The target is the DNA sulfur modification protein DndE from Halomonas.

Target sequence: MLTDRKFSLTKKTEDRLKRAKQASGQSINQLANENFFLSLEKNFKVRLENLERPTMGTIKLDKSTWLGECQVVVEVALKNLYPSASPDEAAILWALHVESGI

Starting nanobody, numbered sequentially along the chain: QVQLQESGGGLVQAGGSLRLSCAASERTVRLIFAGWFRQAPGREREFLAQILGGVTTIYYAESVKDRTTISRDNAKNTVYLEMNNLNADDTGIYFCAAVDLSGSSGGPLQLYWGQGTQVTVSS

This is the structural model for those sequences.
């Protein structure tokens, strides 16, 4: 399960998606969802034992705001991929998945 | 507009098997999450099985993994759930879910749920 605390994208991703938002008109959370699912399509996976915290962005939202209608599907995917991850580790892993999709 | 339709539910004897189908109403080429959930009366919706990354990565809920198979026929744009050795705890409404990440041109991501199909296990 993702954390109940607010969390952010990686800094790299946030900067990239702000530019894409200007071009597409989609919100940053819509773009984040798309890139998360692109990461699943390409079978991206992080080795949890090697997890290092990246530089994080400044936009902090709760999981319901980031994920919207996709919350149950995203949380299930993260639980299946990373069954031993803590809620805070899952937020970092989510951010890395979004980054891999950009 | 894509709609998902489950089929294959109904009354099943304990110890028997079920085979559910989830078909998309339109041809779509990039259903990147396909999964099955169920909901028993008075309980929360429960994850059963999913396919990630096209058809290469498959996960099952621990409680059903030894008797459950998820599969996909891309030509028919259909996802299947097969479950053996049924018992009364398997009674409920079974839902499929899929995410459509359409087109090379992009567009809003869409999550689809089926309407559900009832499975009732009798002794």
């Amino acid at each position: 399960m993702l954390t109940d605390r607010k969390f952010s994208l990686t800094k790299k991703t946030e900067d990239r998606l702000k530019r894409a938002k200007q071009a597409s008109g989609q919100s940053i959370n819509q773009l984040a969802n798309e890139n998360f699912f692109l990461s699943l399509e390409k079978n991206f996976k992080v080795r949890l034992e090697n997890l290092e915290r990246p530089t994080m962005g400044t936009i902090k939202l709760d999981k319901s705001t980031w994920l919207g209608e996709c919350q149950v599907v995203v949380e299930v995917a993260l639980k299946n991929l990373y069954p031993s991850a803590s809620p805070d580790e899952a937020a970092i892993l989510w951010a890395l998945h979004v980054e891999s999709g950009i | 507009q894509v709609q998902l339709q489950e089929s294959g539910g109904g009354l099943v004897q304990a110890g028997g098997s079920l085979r559910l189908s989830c078909a998309a109403s339109e041809r779509t080429v990039r259903l990147i999450f396909a999964g099955w959930f169920r909901q028993a009366p008075g309980r929360e919706r429960e994850f059963l099985a999913q396919i990630l990354g096209g058809v290469t990565t498959i996960y099952y809920a621990e409680s059903v993994k030894d008797r459950t198979t998820i599969s996909r026929d891309n030509a028919k744009n259909t996802v299947y759930l097969e479950m053996n050795n049924l018992n009364a705890d398997d009674t409920g409404i079974y839902f499929c879910a899929a995410v459509d990440l359409s087109g090379s041109s992009g567009g809003p991501l869409q999550l689809y749920w089926g309407q559900g199909t009832q499975v009732t296990v009798s002794s």

All structures and outcomes here came from a prediction model and have not been tested by experiment.

After L52F in CDR2 and L109V in CDR3, the binder was predicted to hold the target more tightly than the starting design did. L52 had packed against the target's L81, and the larger phenylalanine reached L40 as well. V109 kept the target's E34 and picked up N33, but gave up F37 and a backbone hydrogen bond to E34. Either mutation could have supplied the gain, and the pair became the parent sequence.

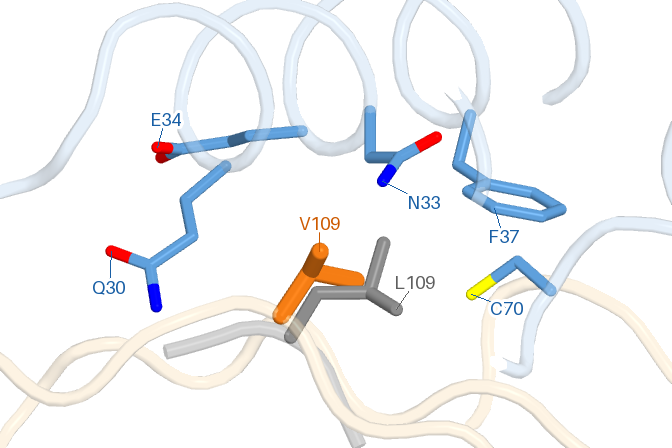
L109V near the target's N33, E34 and F37, with the old side chain in gray, the new one in orange and target residues in blue. Each close-up shows one of several predicted models, with close polar atoms joined by dashes; the description keeps to bonds found in a majority of the models.

The predicted effect of T57D and Y59F, both in CDR2, was that binding got neither stronger nor weaker. Position 57 traded a hydrogen bond to the target's N43 for a salt bridge with K45. F59 packed on the target's N80 and L81 just as tyrosine had, suggesting that the ring mattered more than its hydroxyl. Neither mutation was kept.

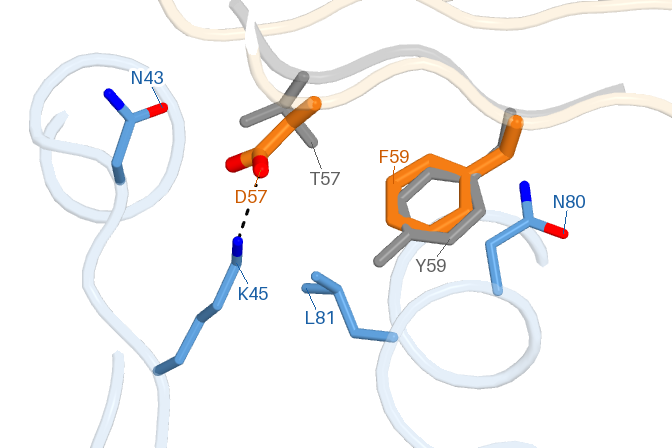
T57D and Y59F with the target's N43, K45, N80 and L81.

In the variant with F52L and the CDR3 mutation P108S, predicted recognition of the target was about equal to that of the parent sequence. The restored leucine only grazed the target's L40, and S108 swapped proline's packing on Q30 for a brush with Q26. The binder's T56 and T57 also lost hydrogen bonds to the target's N43. These losses made little apparent difference, and the parent sequence stayed.

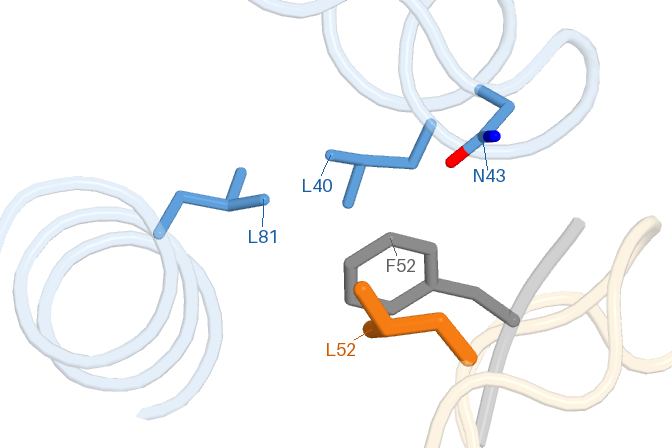
F52L with the target's L40, N43 and L81.

Predicted engagement of the target waned with Y59W and the CDR3 mutation L101Y. Tryptophan added the target's A77 to N80 and L81, while Y101 held L38 but let go of E34. Nearby, the binder's I32 left the target's E41, and F52 left L81. One or both bulkier side chains may have crowded the fit, and the pair was dropped.

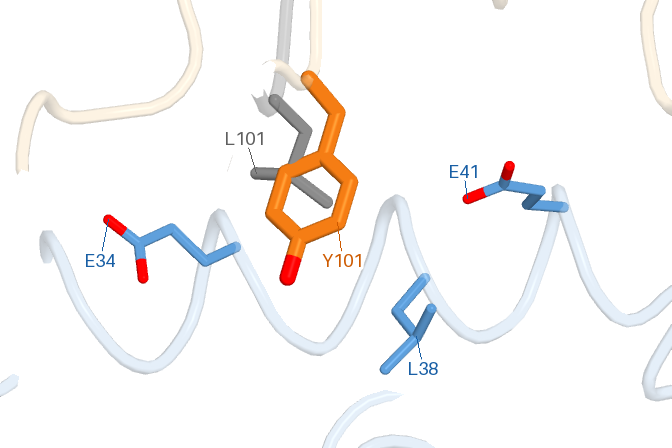
L101Y with the target's E34, L38 and E41.

Upon G54R in CDR2 and V109A, the modelled complex formed more readily. G54 had offered only a backbone hydrogen bond to the target's E41. Arginine packed against that glutamate and formed a salt bridge with it, while its backbone bonded to both E41 and N43. A109 made only light contact where valine had packed on the target's N33 and E34. Charge pairing is a plausible explanation, though neither mutation was tried alone. Both entered the parent sequence.

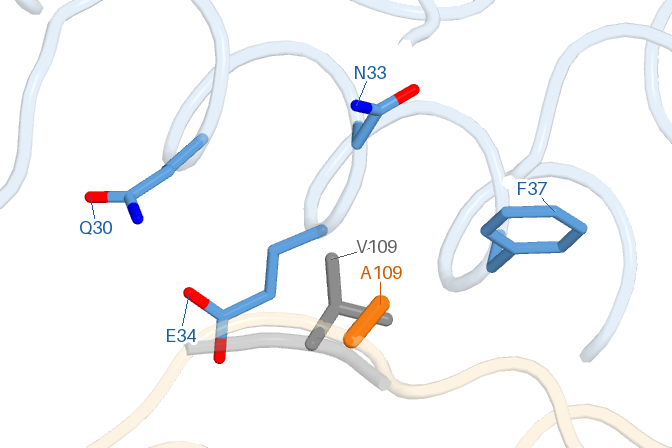
V109A with the target's Q30, N33, E34 and F37.

After Y59R, the binder was predicted to hold the target far more loosely than the parent sequence did. Tyrosine had lain against the target's N80 and L81, but with arginine the model found no reliable placement. A flexible, charged side chain was probably a poor substitute for a flat ring, especially near the target's K45 and K79. Tyrosine stayed.

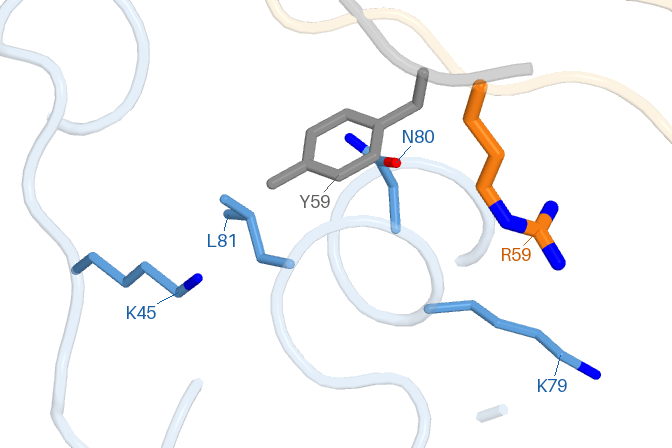
Y59R with the target's K45, K79, N80 and L81.

The expected effect of V55S in CDR2 was to leave binding about where it was. V55 had made a backbone hydrogen bond to the target's N43, whereas serine had no lasting contact. The binder's R54 also lost its packing on the target's E41 and backbone bonds to E41 and N43, so these interactions seemed dispensable here. The mutation was not adopted.

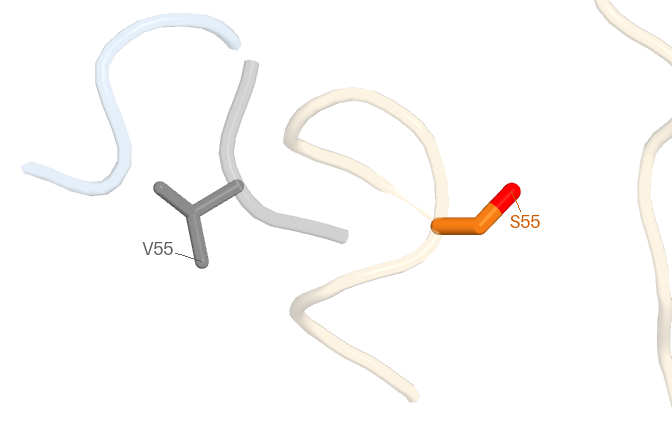
V55S, with the old binder laid onto the new pose.

In the T57Y and Y59M variant, predicted recognition was far poorer than in the parent sequence. Y57 replaced a hydrogen bond to the target's N43 with packing on N43 and L81, while M59 kept N80 but lost L81. The binder's F47 and Q50 both lost hold of the target's N80. Moving the ring from 59 to 57 may have unsettled this patch, and both mutations were discarded.

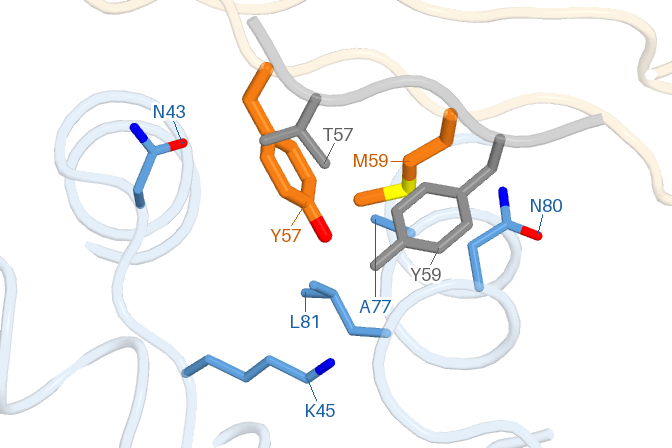
T57Y and Y59M with the target's N43, K45, A77, N80 and L81.

Engagement by the variant with G53D in CDR2 and P108L fell sharply in the prediction. G53 had lightly touched the target's L40, E41 and N43. Aspartate brought a negative charge near E41, and the binder's R54 and V55 lost their backbone bonds to the target. L108 packed on the target's Q26 instead of Q30. Repulsion or crowding at 53 could explain the drop, though the pairing left that uncertain. Neither was kept.

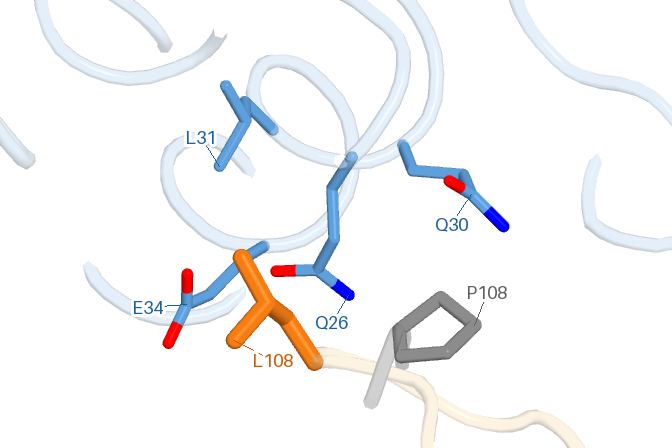
P108L with the target's Q26, Q30, L31 and E34.

Upon G53F and V55R, the modelled complex formed far less readily. F53 found no steady partner, and R55 exchanged the backbone bond to the target's N43 for packing on K42, a residue of like charge. The binder also lost the salt bridge from R30 to the target's E41 and the hydrogen bond from Q50 to N80. The disturbance thus spread beyond the mutated residues, and the parent sequence stood.

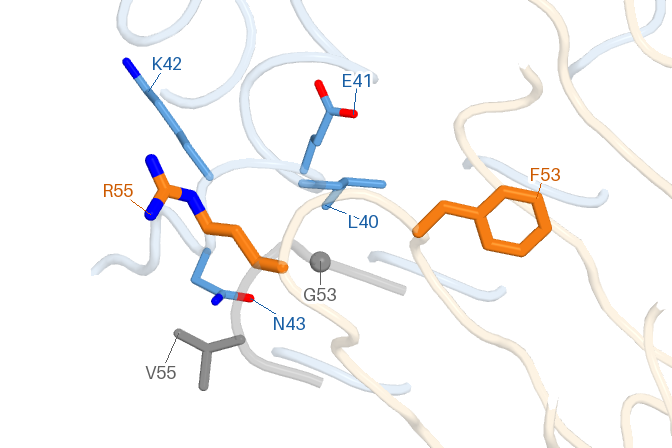
G53F and V55R with the target's L40, E41, K42 and N43.

After G53Y alone, the binder was expected to hold the target more loosely than the parent sequence did. Tyrosine made no stable contact, the binder's F52 left the target's L81, and R54 lost its backbone bonds to E41 and N43. Glycine was retained, its lack of a side chain probably letting the loop turn close to the target.

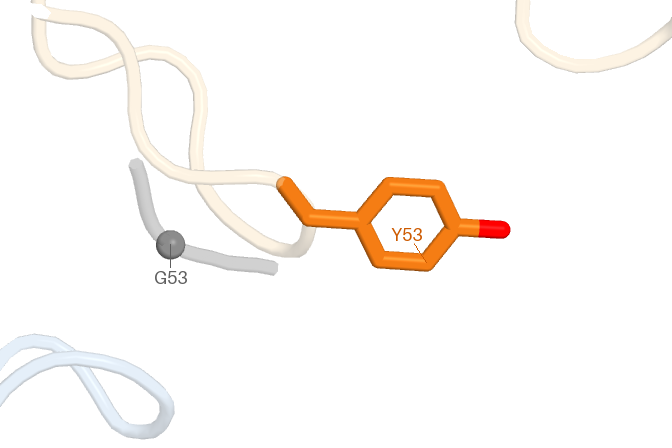
G53Y, with the old binder laid onto the new pose.

The effect of G53K and the CDR3 mutation V99A was predicted to be much weaker binding. Lysine formed no lasting contact, despite a charge that might have suited the target's E41, and alanine lost valine's packing on the target's F37. The binder shifted position, its F47 and Q50 releasing the target's N80. Either mutation could have contributed, and both were dropped.

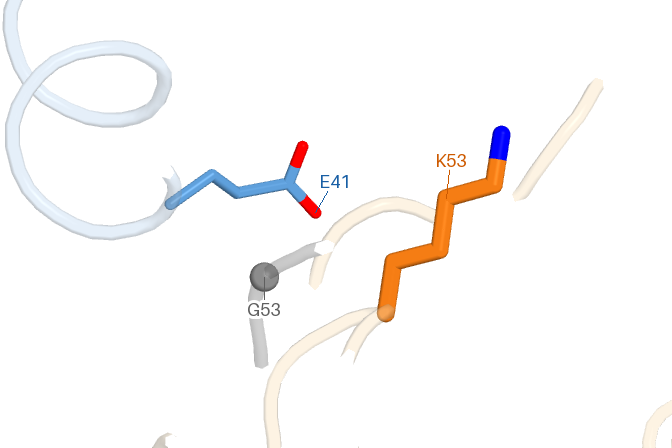
G53K near the target's E41, with the old binder laid onto the new pose.

In the V55Q and T57H variant, predicted recognition was poorer than in the parent sequence. Q55 lost the backbone bond to the target's N43, while H57 kept a hydrogen bond to N43 and added packing. R54 shed the same contacts as it had with V55S, which had been tolerated, so the contacts did not readily explain the decline. The pair was set aside.

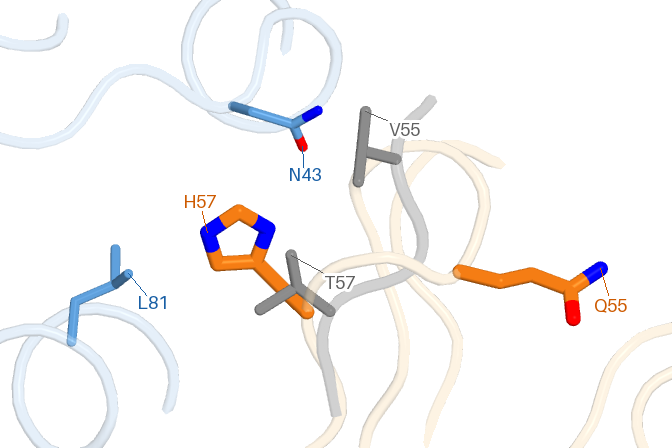
V55Q and T57H with the target's N43 and L81.

Predicted engagement waned steeply with G53Q and the CDR3 mutation L111N. Glutamine had no steady contact, and the binder's R54 again lost its backbone bonds to the target. L111 had packed on the target's C70 and V73, but asparagine left V73 for E69, putting a polar amide beside a nonpolar patch. Both changes may have hurt, and neither went forward.

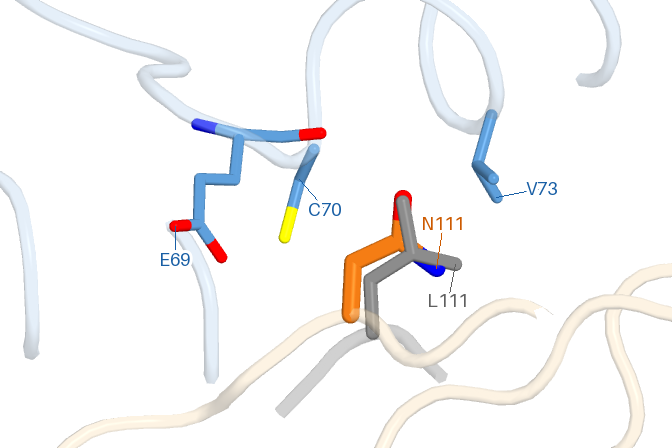
L111N with the target's E69, C70 and V73.

Upon P108V, the modelled complex formed about as readily as before. Valine packed on the target's Q26 in place of proline's contact with Q30. Together with the serine variant, this suggested a forgiving position, and made G53D the likelier cause of the drop seen alongside P108L. Proline remained.

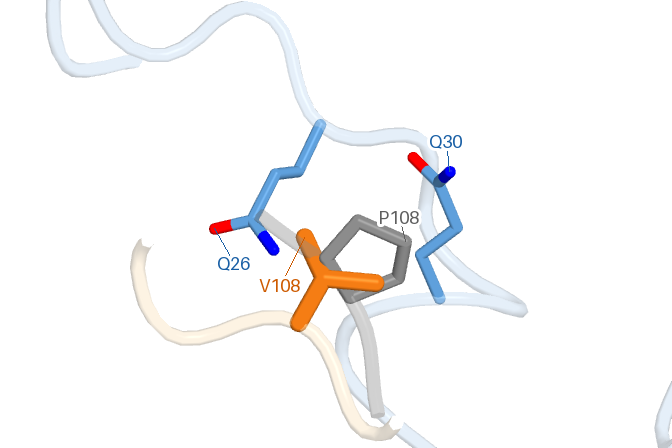
P108V with the target's Q26 and Q30.

After L111I, the binder was predicted to hold the target more loosely than the parent sequence did. Isoleucine kept the target's C70 and V73 and added E69, so lost contacts were not the explanation. Branching closer to the backbone may have suited this spot less well than leucine's shape, and leucine stayed.

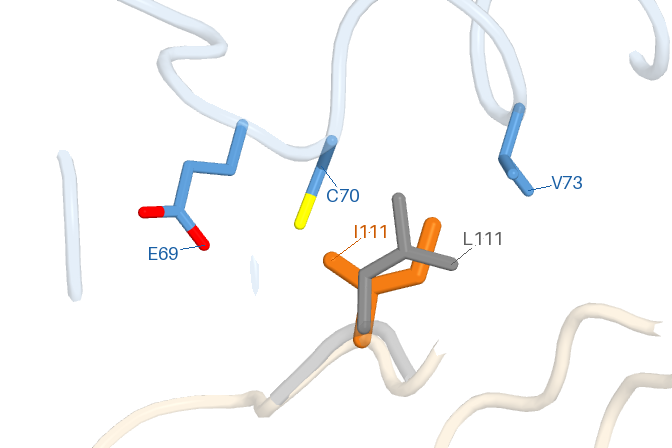
L111I with the target's E69, C70 and V73.

The effect of D100L in CDR3 was predicted to be stronger binding. Neither residue made steady contact with the target, so the benefit was presumably indirect. The binder's A109 gained a backbone hydrogen bond to the target's E34 and W113 reached V73, although F52, L101 and P108 each lost a contact. Leucine may have reshaped the loop, or helped by removing a negative charge near an acidic surface. It was kept.

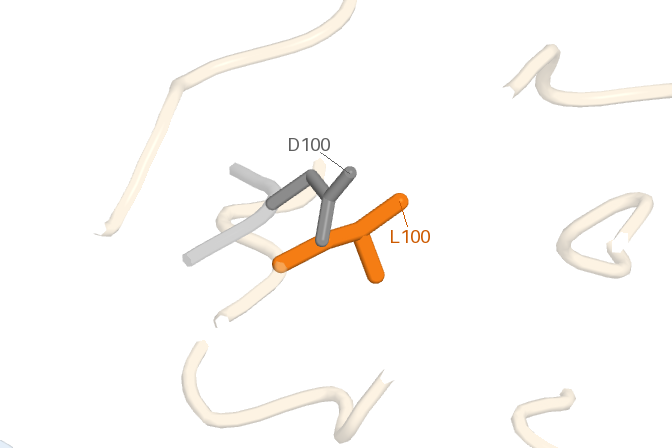
D100L in the binder's CDR3.

That variant was the best overall, carrying L52F, G54R, D100L and L109A, and was predicted to bind far better than the start, with a confidently modelled interface.

Final sequence: QVQLQESGGGLVQAGGSLRLSCAASERTVRLIFAGWFRQAPGREREFLAQIFGRVTTIYYAESVKDRTTISRDNAKNTVYLEMNNLNADDTGIYFCAAVLLSGSSGGPAQLYWGQGTQVTVSS

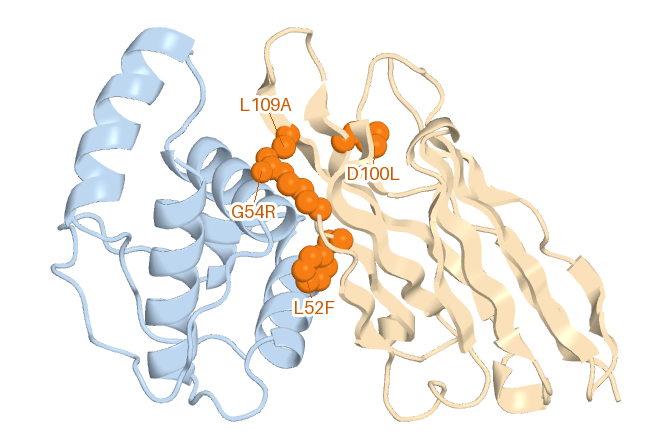
The final complex, with the target in pale blue, the binder in pale orange and side chains that differ from the start as orange spheres.

Against DndE, the predictions favored nonpolar cover for the helical surface. The binder's I32, F33 and V99 covered the target's F37, while F47, L111 and W113 met the stretch from C70 to V76. The target's N80 and L81 suited tyrosine or phenylalanine at binder position 59, with Q50 hydrogen bonding to N80. The target's E41 was met by R30 and R54, and its N43 by hydrogen bonds from CDR2.

The predictions also favored glycine at binder position 53 and leucine at 100 and 111. F52, R54 and A109 arrived in improved pairs without individual proof, and position 108 appeared tolerant. The changes to avoid were arginine at 59, isoleucine at 111 and probably any side chain at 53, where every variant tried fared worse.